Designing a minibinder against a DUF6973 domain

A phenylalanine on one target helix, surrounded by hydrophobic binder side chains, is the landmark of this site. The target is a DUF6973 domain-containing protein from Flavobacteriaceae, and the binder has 82 residues. Every structure and every change in binding here comes from prediction, not measurement.

Target sequence: MKFRQALKTLDFKQITSLIGWFLKHPLFMTATFLATYRTFRISQKHFPNIHWKHNKANAFRHAIWNVLIAKKAATFSSDDEKVLQWTKTITDWHEDFSPNVELARKMDLHNNLVGRLWYPKLKSKSVDEVTEFLIQKSEEAIQVTEVSEIVENDKMVYLGEVF

Starting binder: ELRDAYDDLSPRDQRLFLRFLLRNPDFLVFAIFLFLGPDAFGRRFGDDNGEDFNELMQEFFDFFDENILDPFFELERRLRQR

Computed backbone of the complex, before any changes:
């Protein structure tokens, strides 16, 4: 299969780190795995083939990813603080290991935060309701061209096509 | 340390997860691809027009839906049922 061949080019340290997370935190990693899969399916349904670039669809994908991790992890823990701490920890790990330029990494970290900021209001809503809410919020995303323009707030950001 | 902030794994949950891994040897391949693959390969294939990456993702979704999804939902259900 093509994806098995592609995996041979991945960094061994990233692979062993991921296995470590599963061994240390199997319940929360199970939740994270399911949430990540759902995130890709939802993003592909609503933004087919474009959510991999640094656009509004990508901002949506990062925000909903964090909401879905937290929602699924909440099936294993009733403590919202622990659930959100886990969500931040594992998504920060993902962004720290992804080979991105600094602006793109900061954008992704911010959009992860936006998802976590909305989680308390979204935790009791269905996945469909969460999806529609965050799609609407992604339409309000703010274009940035420098790290200094990324401020901590509940507005998604995306990279500009402007020089 | 954040161990107490996440989850404690009972011996039952350890055995369930280990049995799942042994019965589904491809799971780790899919987990690795799911978490690491799109970022590593999206930039690579995006420079080449993205068509190969979209085909790769479709193959991944098709195989996952057919082979992994149901066993994994059953694992999740059993872990919640403790």

That landmark is the target's Phe33, contacted by the binder's Phe27, Ala31, Leu34, Phe35, Phe64 and Phe72. Each step makes replacements in the current lead, the best binder so far, and is judged against it. Replacements come in pairs, so their individual effects remain uncertain.

What happens on changing phenylalanine 33 to glutamine and phenylalanine 61 to methionine? The pair is predicted to diminish binding. The binder's Phe33 lay against target Phe3 and Leu7, and its Phe61 against target Tyr37, Phe40 and Arg41. The variant cannot be placed reliably, but losing two rings plausibly costs hydrophobic packing.

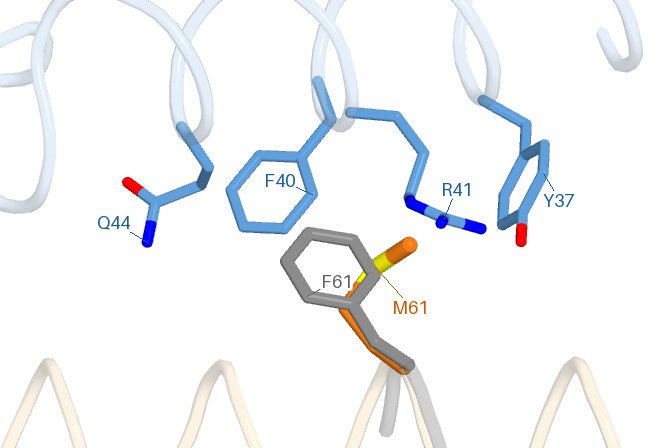
Phenylalanine 61 to methionine, with the old side chain gray, the new one orange, and target Tyr37, Phe40, Arg41 and Gln44 blue. Here and below, any dashes link polar atoms that lie close in one sampled model; the text goes by what most predictions agree on, which may be fewer bonds.

How about leucine 36 to tyrosine with glutamate 59 to isoleucine? Predicted affinity decreases. Leu36 touched the target's Gln14, Ile15 and Trp93, while Glu59 hydrogen-bonded to the backbone of target Lys2. The new pose is uncertain, though tyrosine may crowd its site and isoleucine's side chain cannot hydrogen-bond.

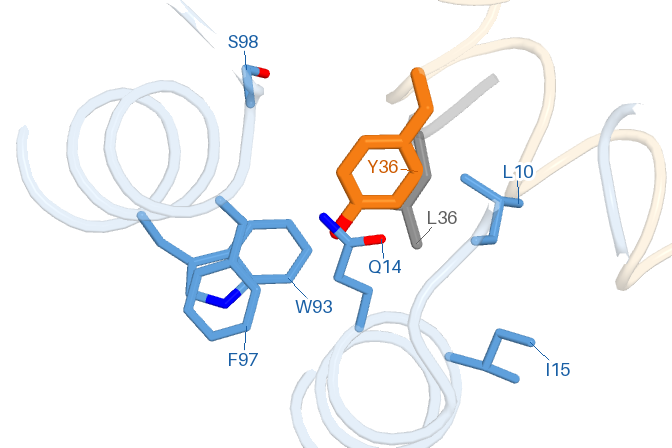
Leucine 36 to tyrosine, near target Gln14, Ile15 and Trp93.

What follows from arginine 3 to lysine and glutamate 59 to arginine? This is expected to be a weaker binder. Position 3 has no lasting contact either way, and Arg59 gives up glutamate's hold on target Met1, Lys2 and Phe3. A positive charge probably suits that lysine-bearing terminus poorly.

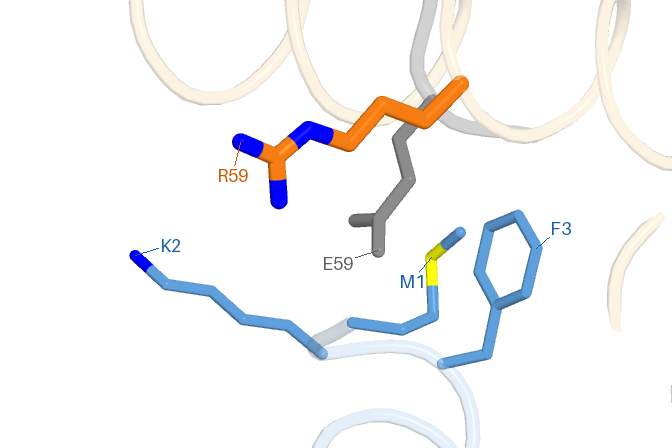
Glutamate 59 to arginine, beside target Met1, Lys2 and Phe3.

How does aspartate 13 to arginine fare alongside leucine 79 to methionine? Predicted affinity increases greatly, and this variant becomes the current lead. Asp13 had no steady partner, whereas Arg13 lies against target Pro26 and Leu27. Position 79 trades target Leu27 and Phe76 for Pro26 and Thr30. The binder shifts, bringing its Asp8 onto target His25 and its Gln14 to the backbone of target Leu23, although some central contacts go. Long, flexible side chains may cover this nonpolar patch better.

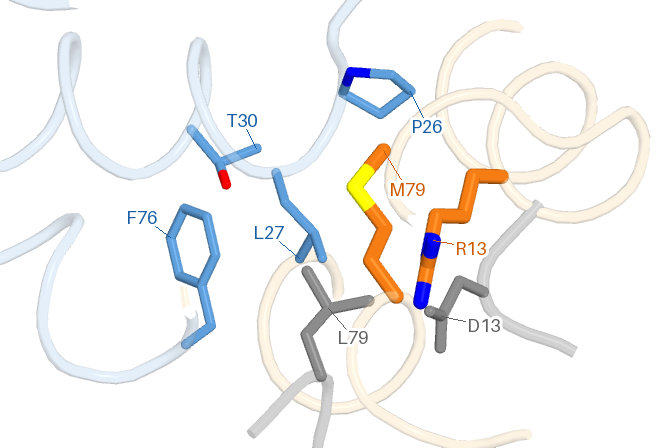
Leucine 79 to methionine and aspartate 13 to arginine, with target Pro26, Leu27, Thr30 and Phe76.

What comes of leucine 21 to phenylalanine and glutamate 51 to glutamine? They are predicted to diminish binding sharply. Neither residue at 21 engages the target, but neutral Gln51 loses glutamate's salt bridge to target Lys2. That may contribute, as might strain within the binder from the larger ring.

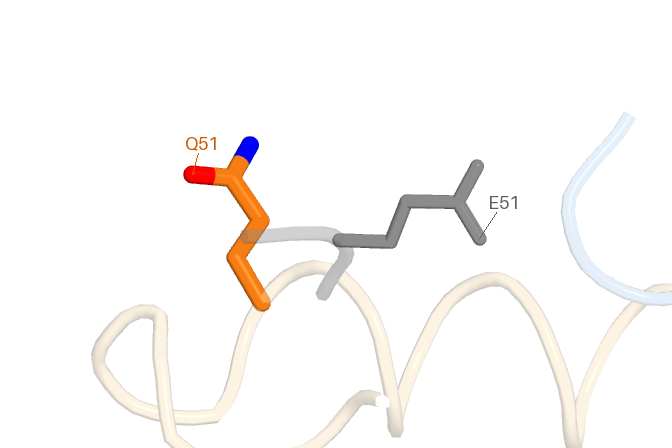
Glutamate 51 to glutamine, with the old binder laid onto the new pose and no target residue near enough to draw.

What about leucine 34 to isoleucine and arginine 44 to tyrosine? The combination is computed to be unfavorable. Ile34 keeps target Phe33, Tyr37 and Phe40 and adds Thr36, while Tyr44 loses arginine's contact with target Thr9. The binder moves and its Arg13 leaves target Pro26, so a local gain need not improve the whole interface.

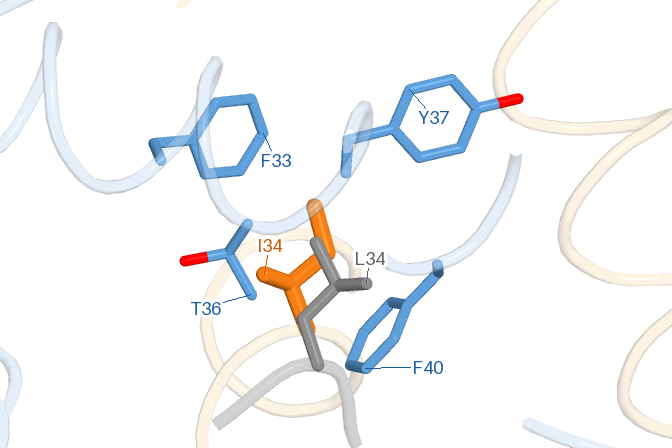
Leucine 34 to isoleucine, among target Phe33, Thr36, Tyr37 and Phe40.

Where do alanine 31 to isoleucine and proline 38 to isoleucine take the design? A weaker binder is expected. Ile31 reaches beyond target Phe33 to Leu18 and Phe22, but Ile38 keeps only target Phe40 and Trp52, losing proline's contacts with His51 and Arg61. The pose shifts, perhaps because branched side chains fit poorly where compact ones sat.

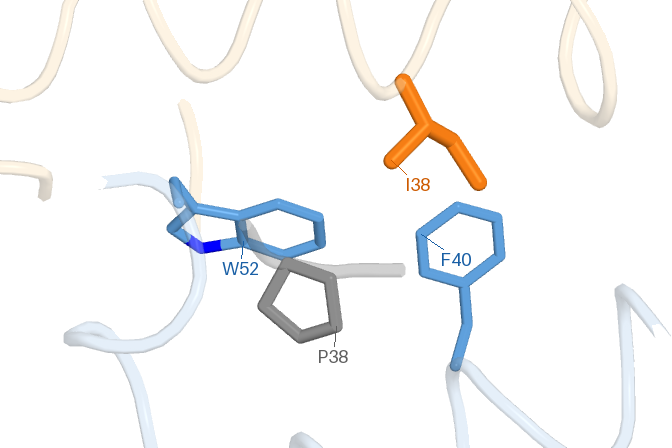
Proline 38 to isoleucine near target Phe40 and Trp52, with the old binder laid onto the new pose.

What is the effect of glutamate 59 to histidine with glutamate 76 to methionine? Predicted affinity falls. Met76 extends from target Leu34 to Thr30 and Phe76, yet His59 lets go of target Lys2. Isoleucine, arginine and histidine at 59 have all appeared in poorer variants, suggesting that an acid belongs there.

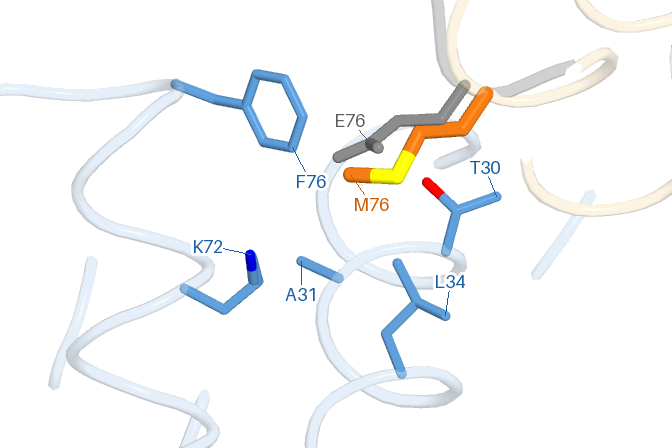
Glutamate 76 to methionine, near target Thr30, Leu34 and Phe76.

How do phenylalanine 27 to asparagine and arginine 44 to histidine compare? They are computed to be unfavorable. Small, polar Asn27 abandons the ring's packing against target Phe22 and Phe33, and His44 no longer reaches target Thr9. The binder shifts, and the lost aromatic contact is a likely contributor.

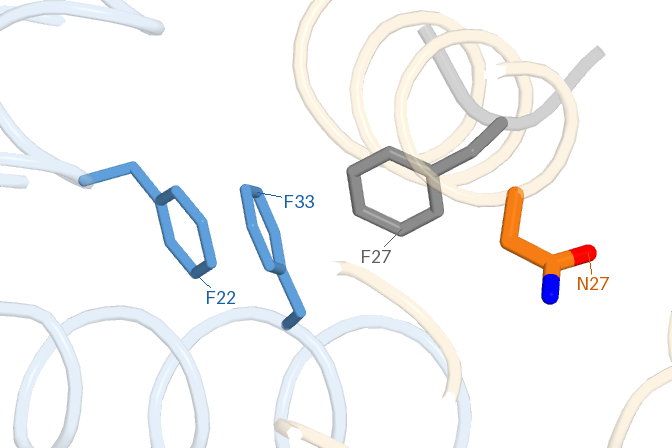
Phenylalanine 27 to asparagine, beside target Phe22 and Phe33.

What results from leucine 9 to alanine and leucine 18 to phenylalanine? Predicted affinity is about unchanged, so the current lead stays. Ala9 retains target Lys24 and adds Pro26, while Phe18 loses leucine's contact with target Leu23. These effects may cancel, or both may be minor.

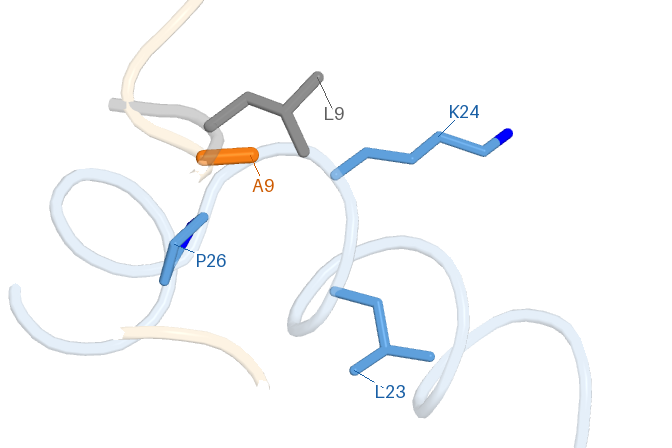
Leucine 9 to alanine, with target Leu23, Lys24 and Pro26.

What happens with phenylalanine 30 to isoleucine and phenylalanine 35 to glutamate? Binding is predicted to hold roughly steady, and neither is carried forward. In a shifted pose, position 30 moves from target Phe3 to Phe33. Glu35 gives up packing on target Leu18, Met29, Thr32 and Phe33, but keeps Trp93 and the backbone bond to His94. Its new hydrogen bonds to target Gln14 and His94 may compensate.

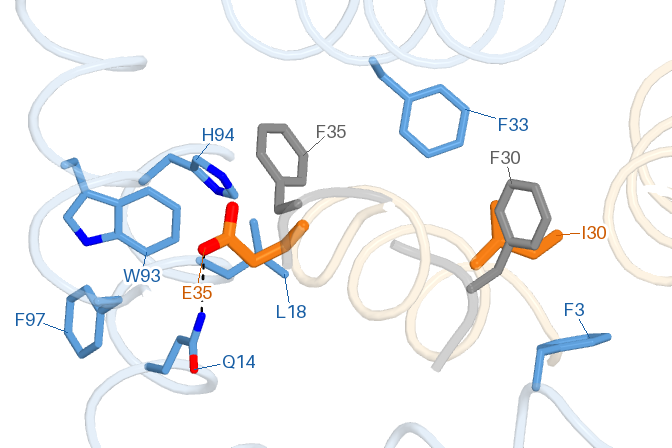
Phenylalanine 35 to glutamate and phenylalanine 30 to isoleucine, with target Phe3, Gln14, Phe33, Trp93 and His94.

How does phenylalanine 35 to leucine fare with arginine 43 to histidine? The pair is predicted to diminish binding. Leu35 still lies against target Leu18, Thr32 and Phe33, exchanging Met29 and Trp93 for Phe22 and Thr36. His43 loses arginine's glancing contact with target Trp52, Pro99 and Asn100, and the pose shifts. Both phenylalanine and glutamate at 35 reach target Trp93, so that contact may matter.

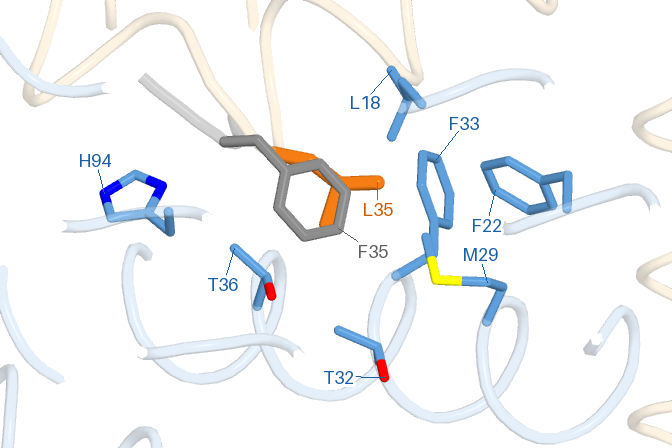
Phenylalanine 35 to leucine, among target Leu18, Phe22, Thr32, Phe33 and His94.

What if phenylalanine 30 to isoleucine is paired with phenylalanine 33 to glutamate? A much weaker binder is expected. The binder moves, and Ile30 loses target Phe3. Its Phe33 only grazed target Phe40 in the current lead, and Glu33 only grazes target Ala6, which explains little. Since Ile30 was tolerated in another pairing, suspicion falls on placing a charge in a hydrophobic stretch.

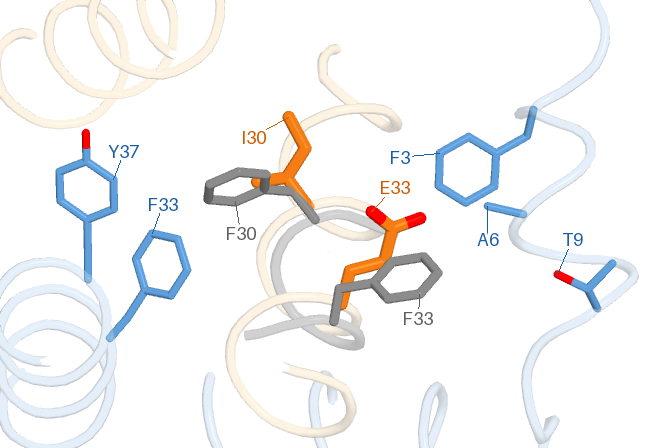
Phenylalanine 33 to glutamate and phenylalanine 30 to isoleucine, near target Phe3, Ala6 and Phe33.

What about proline 38 to glutamine with phenylalanine 64 to tryptophan? Predicted affinity decreases steeply. Gln38 hydrogen-bonds to target Arg61 and touches Phe40 and Trp65, but loses His51 and Trp52. Bulkier Trp64 keeps target Tyr37 and loses Phe33. The shifted pose also puts the binder's Arg3 near target Arg38 and Lys45, where like charges probably repel.

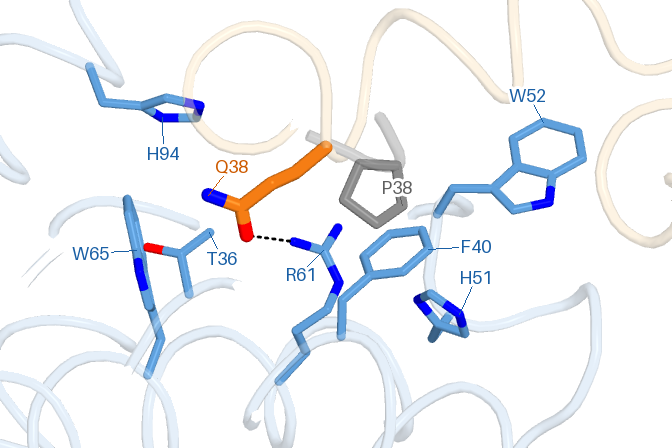
Proline 38 to glutamine, with target Phe40, His51, Trp52, Arg61 and Trp65.

What follows from proline 38 to glycine and arginine 80 to alanine? These are computed to be strongly unfavorable. Gly38 merely brushes target Phe40 and Trp52, Ala80 loses arginine's hydrogen bond to target Thr75, and the binder shifts. Every pair that removes Pro38 has fared worse, suggesting that its rigid ring both fits the target and shapes the start of the binder's third helix.

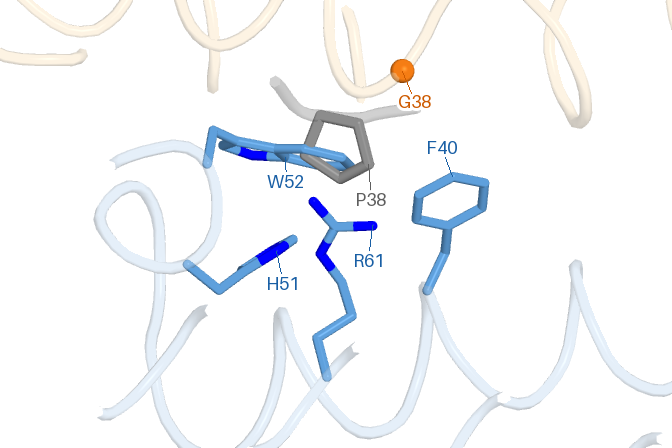
Proline 38 to glycine, beside target Phe40, His51, Trp52 and Arg61.

How do aspartate 52 to alanine and phenylalanine 63 to leucine perform? They are predicted to boost binding, and the variant becomes the current lead. Ala52 drops a faint contact with target Lys2, while Leu63 skims target Phe3 as phenylalanine did. The contacts do not explain the gain, though both new residues favor helices and might steady the binder's fourth helix.

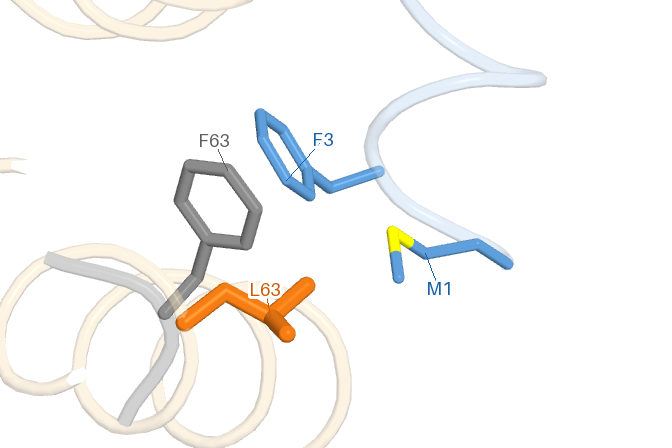
Phenylalanine 63 to leucine, near target Met1 and Phe3.

What comes of serine 10 to leucine and glycine 37 to threonine? This is expected to be a far weaker binder. Position 10 stays clear of the target, while Thr37 rests on target Ala6 where glycine brushed Phe40. The pose shifts and the binder's Asp8 loses target His25, Pro26 and Leu27. The turn at 37 may need glycine's backbone freedom.

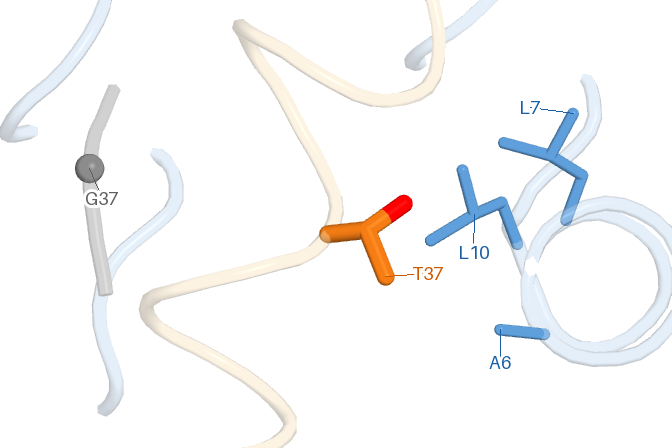
Glycine 37 to threonine near target Ala6, Leu7 and Leu10, with the old binder laid onto the new pose.

The best design overall carries aspartate 13 to arginine, leucine 79 to methionine, aspartate 52 to alanine and phenylalanine 63 to leucine. Its interface is confidently modelled, and its predicted affinity is far above that of the start.

Final binder: ELRDAYDDLSPRRQRLFLRFLLRNPDFLVFAIFLFLGPDAFGRRFGDDNGEAFNELMQEFFDLFDENILDPFFELERRMRQR

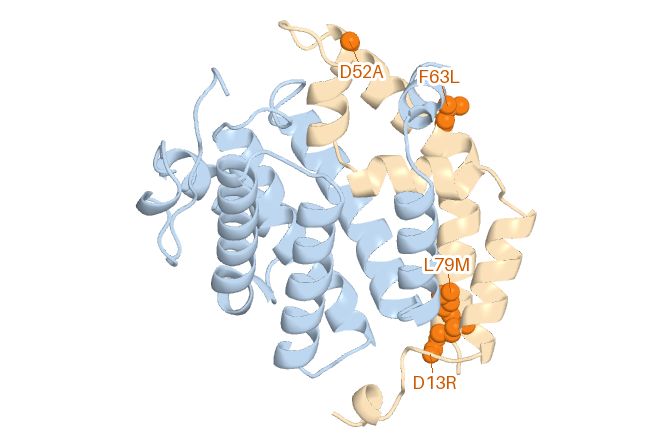
The final complex, with the target pale blue, the binder pale orange and side chains that differ from the start as orange spheres.

The predictions favor a broad hydrophobic face with polar anchors around it. Binder Phe27, Leu34, Phe61 and Phe64 cover the target's aromatic Phe22, Phe33, Tyr37 and Phe40, while binder Phe33 meets target Phe3 and Leu7. Position 35 tolerates phenylalanine or, alongside Ile30, a hydrogen-bonding glutamate. Long side chains at 13 and 79 are favored near target Pro26, as are acids at 51 and 59 near target Lys2, arginine at 80 by target Thr75, and helix-forming residues at 52 and 63. With the caution that no replacement was tested alone, the predictions argue against polar residues at binder positions 27 and 33, extra bulk at 36 and 64, and disturbing the turn formed by Gly37 and Pro38.